Scientist: The target is a LuxR C-terminal-related transcriptional regulator from an unclassified Streptomyces, possibly just one domain of it: MWARAIFDLYWDRATPWPALARAAGSAVTSARQREILHELEAGYSQQQAARRLGLAERTVTKELAELRSELRARTLYQVMAWWGRSTERQLP

The starting design is a 74-residue minibinder: MSYRELYEEVKSRIEELLEKYPDNKELQEIYSDAESEVLDLEKNPSPSKFIINMLKISLKESLEMLDEIEKRLN

In silico complex, binder last:
Amino acid sequence: MWARAIFDLYWDRATPWPALARAAGSAVTSARQREILHELEAGYSQQQAARRLGLAERTVTKELAELRSELRARTLYQVMAWWGRSTERQLP
Amino acid sequence: MSYRELYEEVKSRIEELLEKYPDNKELQEIYSDAESEVLDLEKNPSPSKFIINMLKISLKESLEMLDEIEKRLN
Repeated sequence: MWARAIFDLYWDRATPWPALARAAGSAVTSARQREILHELEAGYSQQQAARRLGLAERTVTKELAELRSELRARTLYQVMAWWGRSTERQLP
Repeated sequence: MSYRELYEEVKSRIEELLEKYPDNKELQEIYSDAESEVLDLEKNPSPSKFIINMLKISLKESLEMLDEIEKRLN
């Protein structure tokens, strides 16, 4: 179930540049969530990401939980695997 | 320790616990997640070191959850 939802999201976002700009307005991730994911992908812990972004640790946990729910992912691995394949990594 | 070795340990521990508690949904969910995550990573012919490490972390967390579940059930 979760793998199908992640696959469908990824496939739908493989489109030309103008559609990517429009998709930014309806992206699955928020700008805050993307900042957090970039820090995690760089190898920082959630605690380190929170400090680097000036966020409470609870805010980071909440943002990741909201993203897991939106993606229908149960684990952080599943979020990061989706993220690594996602065109949303290119959004500001 | 490789993610395959970690997965085999998770699988072995869960199978032992499911013999005692066959209807435990927490155990079933941990098993399903671990299996699907390994299958997902193995679909990637060249997985990055980062995503391999994320899988290892996920599997180690599963082992910790299994320890906690076992304590609650005993």

How does it sit?

Colleague: Its second and third helices lie against the target. On binder helix 2, D33, E37 and D40 make polar contacts among target R74, T75, Y77, Q78 and R85, while L41 rests on target Y77. On helix 3, F50, I51, M54 and L55 cover a largely hydrophobic patch that includes target L76, Y77 and M80. Every structure here, and every gain, loss or tie, is computed rather than measured.

Scientist: With that design as the incumbent, what do F50L and L55Q do together?

Colleague: Binder F50 lies against target L40, E41 and M80, and binder L55 against target Y77. This candidate is far less likely to bind, by the model, and has no reliable placement. Losing the ring or making a hydrophobic contact polar could each be responsible.

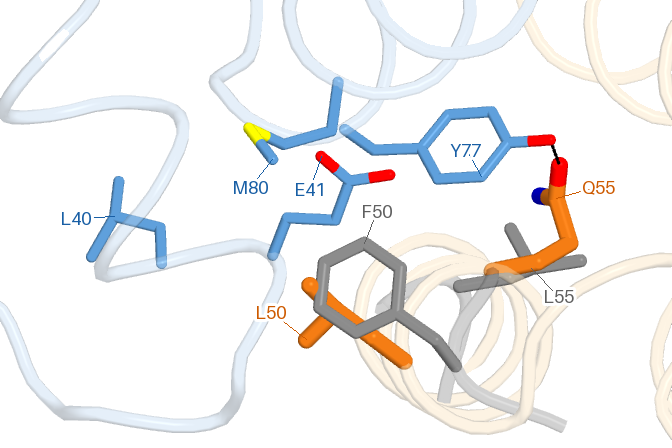
F50L and L55Q near target L40, E41, Y77 and M80, with old side chains gray, new ones orange and target residues blue. Dashes in these pictures mark polar contacts in a single prediction; some don't hold up in repeat predictions, and the text doesn't count them.

Scientist: What about E37L with L55A?

Colleague: Binder E37 hydrogen-bonds to target T75 and Q78 and, like binder L55, touches target Y77. The pair is expected to hurt badly, leaving the binding geometry uncertain. Leucine cannot make those hydrogen bonds and alanine has little reach, so either edit may matter.

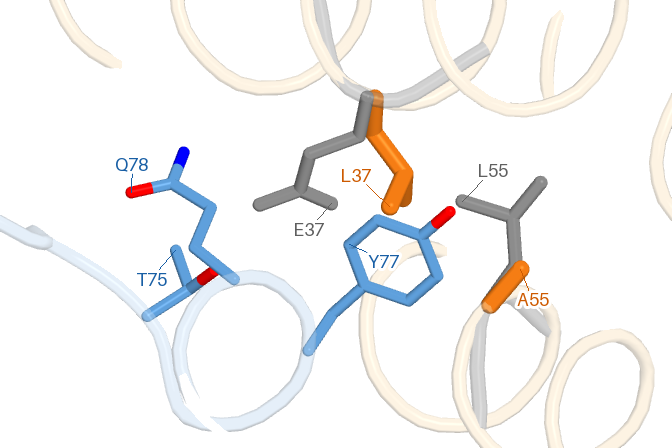
E37L and L55A laid onto the earlier pose, beside target T75, Y77 and Q78.

Scientist: And F50L alone?

Colleague: Replacing just the ring that meets target L40, E41 and M80 makes binding much less likely, by the model. No convincing complex emerges. Leucine is hydrophobic too, so the position probably needs the breadth or flat shape of an aromatic side chain.

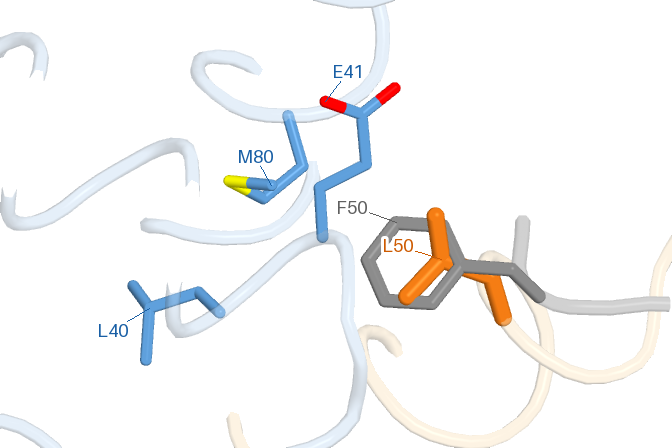
F50L beside target L40, E41 and M80.

Scientist: How do M54Y and S58H fare on helix 3?

Colleague: Binder M54 contacts target L76, while binder S58 only grazes target T75 and Y77. Together the edits are expected to help, and both enter the incumbent. The tyrosine spans target L76, Y77 and M80, and the histidine settles against target T75. The rings plausibly fill out the interface, though their contributions cannot be separated here.

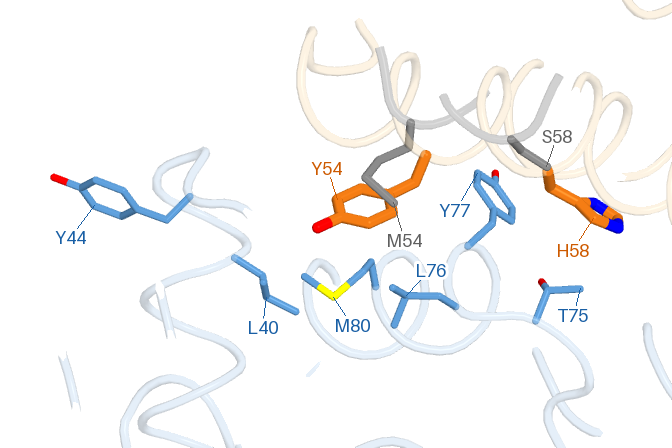
M54Y and S58H among target residues including T75, L76, Y77 and M80.

Scientist: What happens with L55V?

Colleague: Binder L55 leans on target Y77. By the model, the valine candidate is far less likely to bind, and its placement is unresolved. Valine is shorter and branches near the backbone, so it may miss the ring, and it generally suits helices less well.

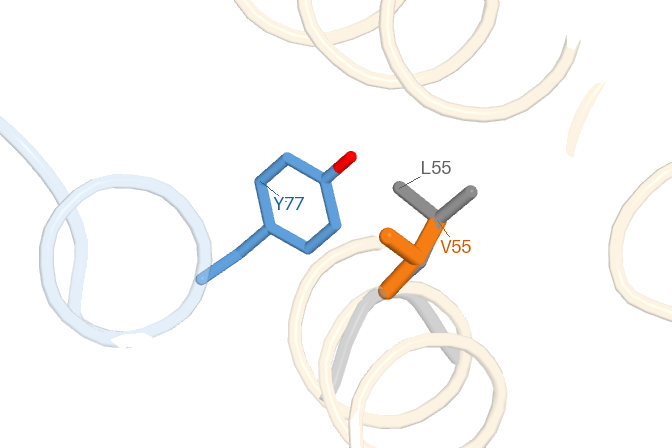
L55V laid onto the earlier pose, beside target Y77.

Scientist: How about F50Y with N53K?

Colleague: In the incumbent, F50 touches target E41 and M80, while binder N53 has no consistent partner. The candidate is more likely to bind, by the model, so both edits stay. Binder Y50 keeps the same partners, and the lysine brushes target G43 and Y44 in a loop. Aromatic packing appears preserved, but these small contact changes do not reveal which edit helps.

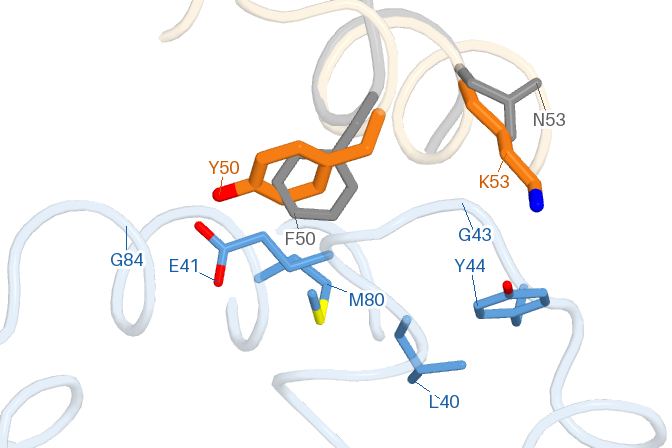
F50Y and N53K with target residues including E41, G43, Y44 and M80.

Scientist: On helix 2, what does E37F do?

Colleague: The glutamate hydrogen-bonds to target T75 and Q78 and lies against target Y77. This edit is expected to hurt greatly, with no dependable pose. Phenylalanine offers bulk but no polar group, which probably leaves those hydrogen-bonding partners unsatisfied.

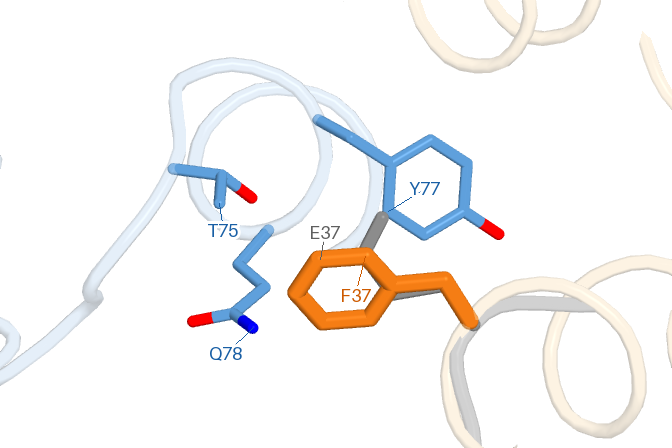
E37F laid onto the earlier pose, near target T75, Y77 and Q78.

Scientist: Suppose I51L comes with Y54M.

Colleague: Binder I51 sits on target Y77, M80 and A81, and binder Y54 on target L76, Y77 and M80. The combination is expected to hurt, so the incumbent stands. The leucine keeps its predecessor's partners, but the methionine lacks the contact with target M80. The binder also shifts, bringing its Y50 against target L40. Reduced coverage at position 54 is a possible cause.

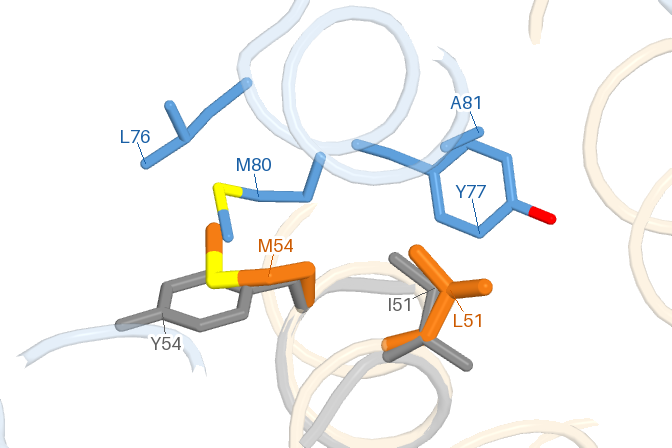
Y54M and I51L near target L76, Y77, M80 and A81, with the old binder laid onto the new pose.

Scientist: What does the model make of E37R?

Colleague: This replaces the glutamate bridging target T75 and Q78. Binding becomes far less likely, by the model, and no clear arrangement appears. Arginine may be too long for those hydrogen bonds, and its positive charge may be unwelcome near target R74.

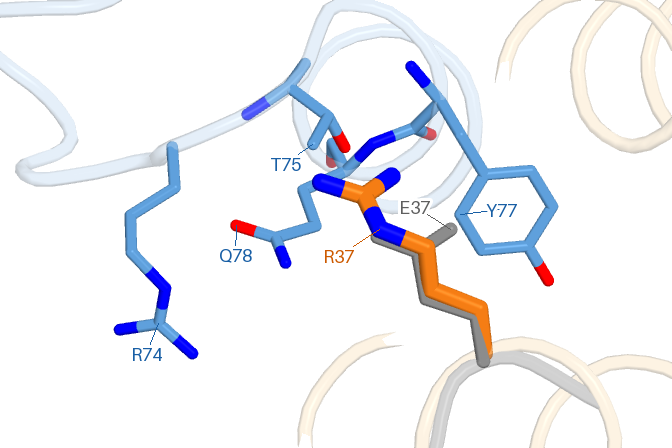
E37R laid onto the earlier pose, near target R74, T75, Y77 and Q78.

Scientist: And I51L by itself?

Colleague: The isoleucine contacts target Y77, M80 and A81. This edit is expected to help and joins the incumbent. Leucine touches the same residues, so the contacts do not explain the gain, although its different branching may fit the surface or the helix better. The result points to Y54M as the liability in the earlier pairing.

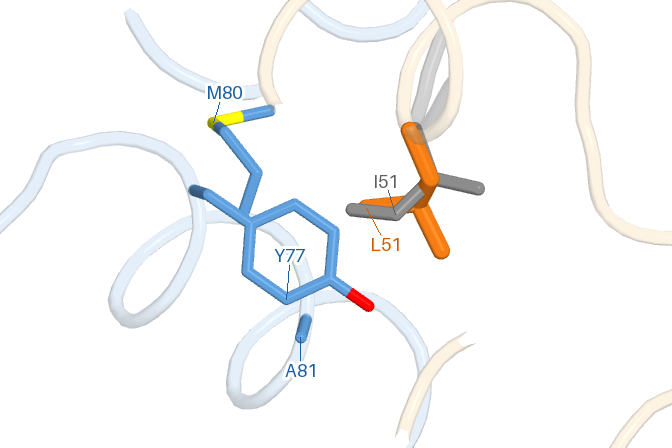
I51L against target Y77, M80 and A81.

Scientist: What follows from D40M with Y54M?

Colleague: Binder D40 hydrogen-bonds to target Y77 and forms a salt bridge with target R85, while binder Y54 covers target L76, Y77 and M80. The candidate is much less likely to bind, by the model, and cannot be placed reliably. Losing the aspartate's polar links may compound the loss of the ring.

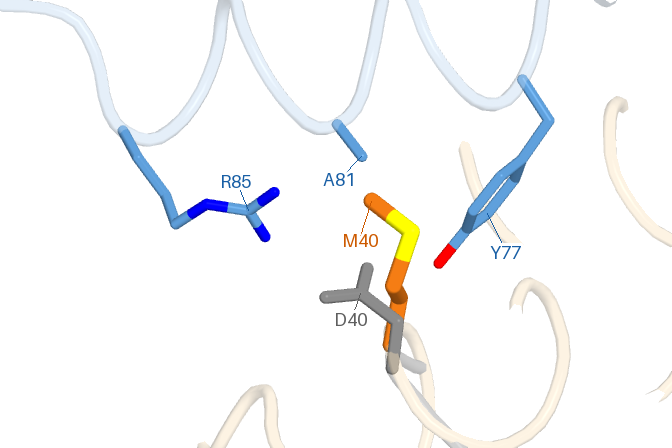
D40M laid onto the earlier pose, beside target Y77, A81 and R85.

Scientist: What about S48P?

Colleague: Binder S48 lies in the loop before helix 3, with no lasting target contact. The edit is expected to help and is carried forward. Proline makes no lasting contact either, so the interface offers no direct explanation. Its restricted backbone might steady the start of that helix.

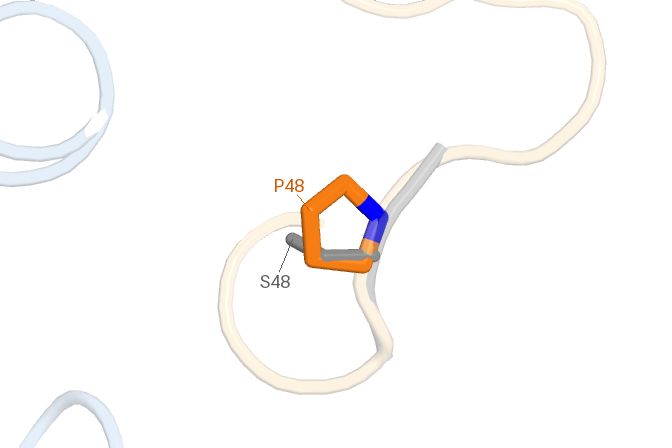
S48P, with no target residue close enough to be drawn.

Scientist: How does E37Q compare?

Colleague: Binder E37 still hydrogen-bonds to target T75 and Q78. The candidate is about as likely to bind, by the model, and the incumbent keeps glutamate. Glutamine retains the bond to target T75 and the contact with Y77 but loses Q78, while binder D40 gains packing against target Y77. That suggests size and hydrogen bonding matter more here than negative charge.

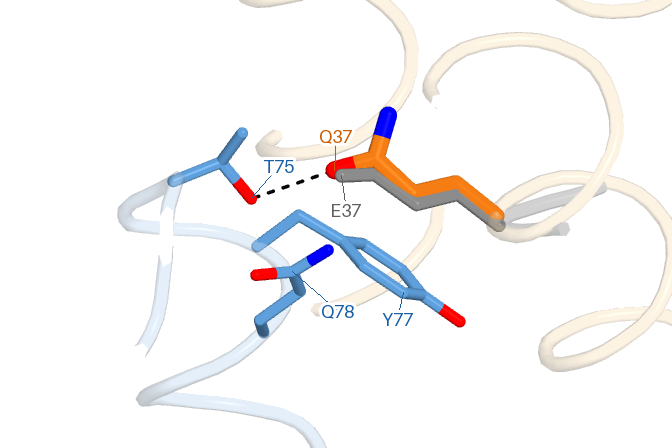
E37Q beside target T75, Y77 and Q78.

Scientist: And E37F on the present incumbent?

Colleague: The glutamate has the same partners, target T75, Y77 and Q78. The edit is expected to hurt, though less severely than before. This time the ring finds a place against all three, but without the hydrogen bonds. Binder L41 also loses its backbone hydrogen bond to target Y77, and binder H58 leaves target T75. Packing apparently cannot make up for the disturbed polar network.

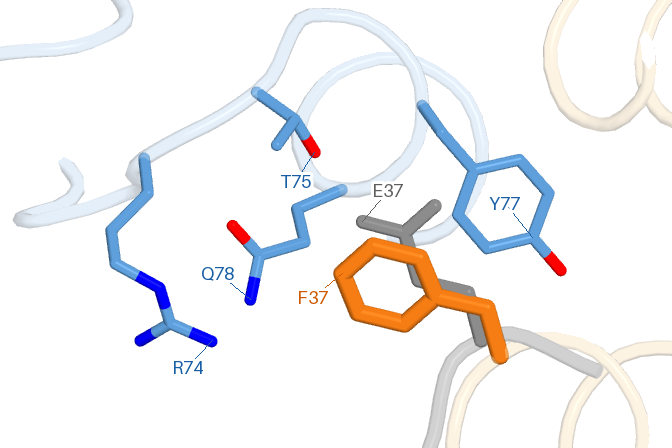
E37F among target R74, T75, Y77 and Q78.

Scientist: What does L41E do?

Colleague: Binder L41 both presses against target Y77 and hydrogen-bonds to it through the backbone. By the model, this candidate is far less likely to bind, with no settled pose. Glutamate has the same backbone, so the likely trouble is putting a charge where a hydrophobic side chain meets the ring.

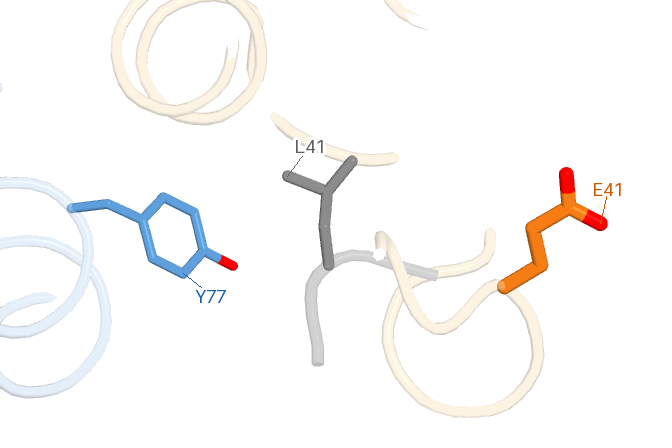
L41E laid onto the earlier pose, beside target Y77.

Scientist: How about E37M together with Y50R?

Colleague: Binder E37 bonds to target T75 and Q78, and binder Y50 rests on target E41 and M80. These edits are expected to hurt severely, and no trustworthy complex results. One removes hydrogen bonding and the other an aromatic ring, so both are plausible causes.

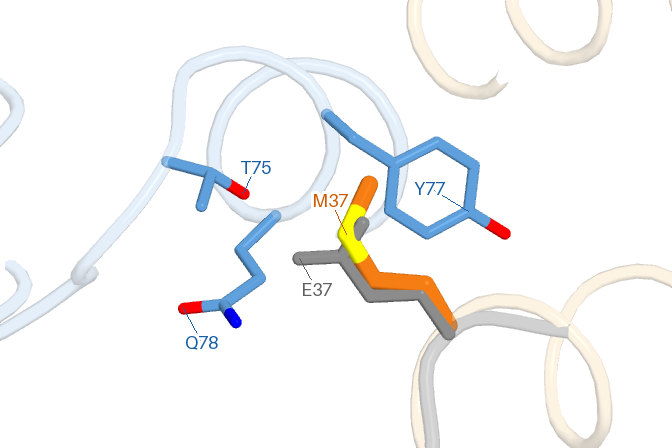
E37M laid onto the earlier pose, near target T75, Y77 and Q78.

Scientist: What comes of Y54R with H58T?

Colleague: Binder Y54 stretches across target L76, Y77 and M80, and binder H58 meets target T75. The model makes this candidate far less likely to bind and leaves its position unclear. Arginine would bring charge onto a hydrophobic patch, while threonine may fall short of its partner. Neither effect is isolated.

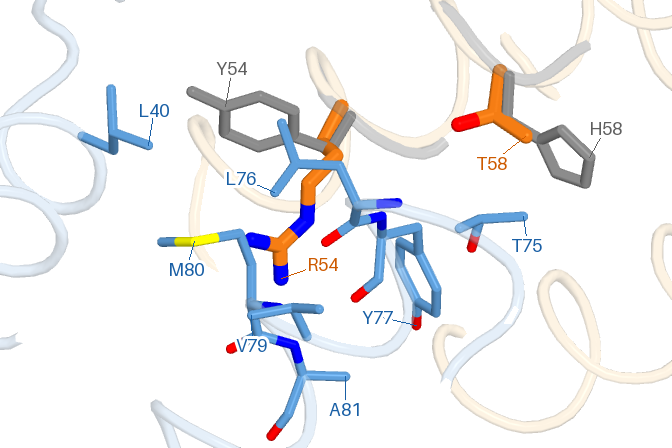
Y54R and H58T laid onto the earlier pose, with target residues including T75, L76, Y77 and M80.

Scientist: And D33Q with K53T?

Colleague: Binder D33 forms a salt bridge with target R74, and binder K53 now hydrogen-bonds to the backbone of target G43. The pair is expected to make little difference and is not kept. The glutamine touches target R74 and hydrogen-bonds to target Q78, while the threonine has no regular partner. Either the original links are dispensable or the new contacts offset their loss.

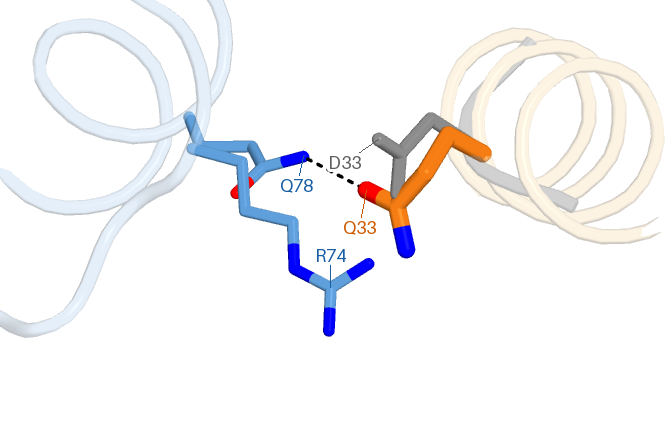
D33Q beside target R74 and Q78.

Scientist: What about D40N with L41R?

Colleague: Both binder residues engage target Y77, and the aspartate also pairs with target R85. The edits are expected to hurt greatly, with no credible placement. Asparagine gives up the salt bridge, and arginine puts charge at a hydrophobic contact. Either could account for the result.

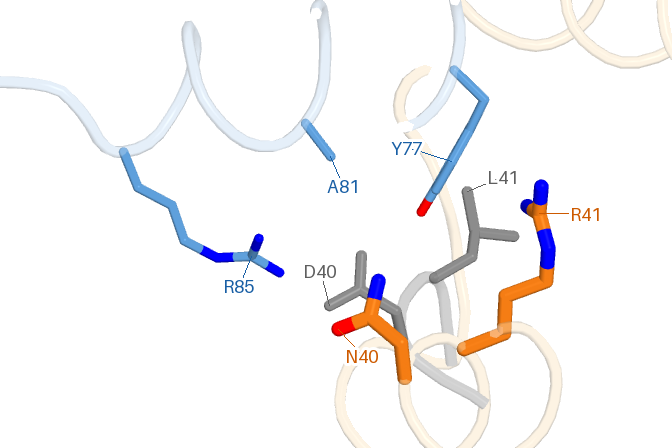
D40N and L41R laid onto the earlier pose, near target Y77, A81 and R85.

Scientist: Which design comes out best overall?

Colleague: The incumbent carrying S48P, F50Y, I51L, N53K, M54Y and S58H. By the model, it is far more likely to bind than the starting design, and its interface is predicted with confidence. Its sequence is: MSYRELYEEVKSRIEELLEKYPDNKELQEIYSDAESEVLDLEKNPSPPKYLIKYLKIHLKESLEMLDEIEKRLN

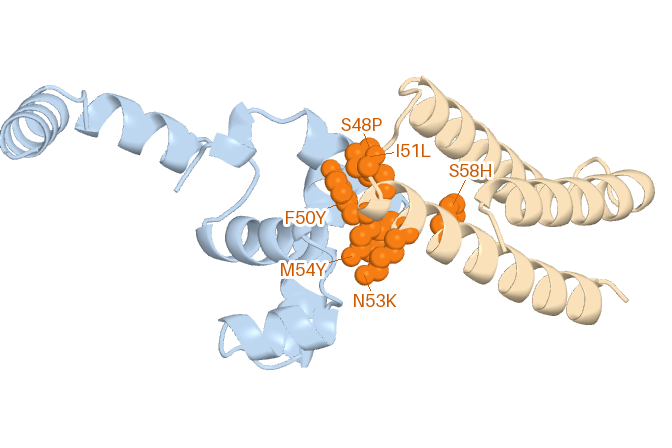
The whole final complex, with the target pale blue, the binder pale orange and side chains that differ from the start as orange spheres.

Scientist: So what does this target want from a binder?

Colleague: The predictions favor surrounding target Y77 with hydrophobic packing and well-placed hydrogen bonds. On the binder, that means leucines at 41, 51 and 55, and aromatic rings at 50 and 54 that reach target M80. Binder position 37 suits glutamate or glutamine, both able to bond to target T75. Binder D40 links target Y77 and R85, though its replacements come only in pairs.

Around that core, binder E29 and D33 pair with target R74, binder K53 reaches the backbone of target G43, and binder H58 meets target T75. Their individual value is less certain, and binder positions 33 and 53 tolerate a joint change. Proline is favored at binder loop position 48, without steady contact.

The predictions argue against shortening binder L55, giving up the rings at 50 or 54, placing charge at 41, or putting phenylalanine or arginine at 37.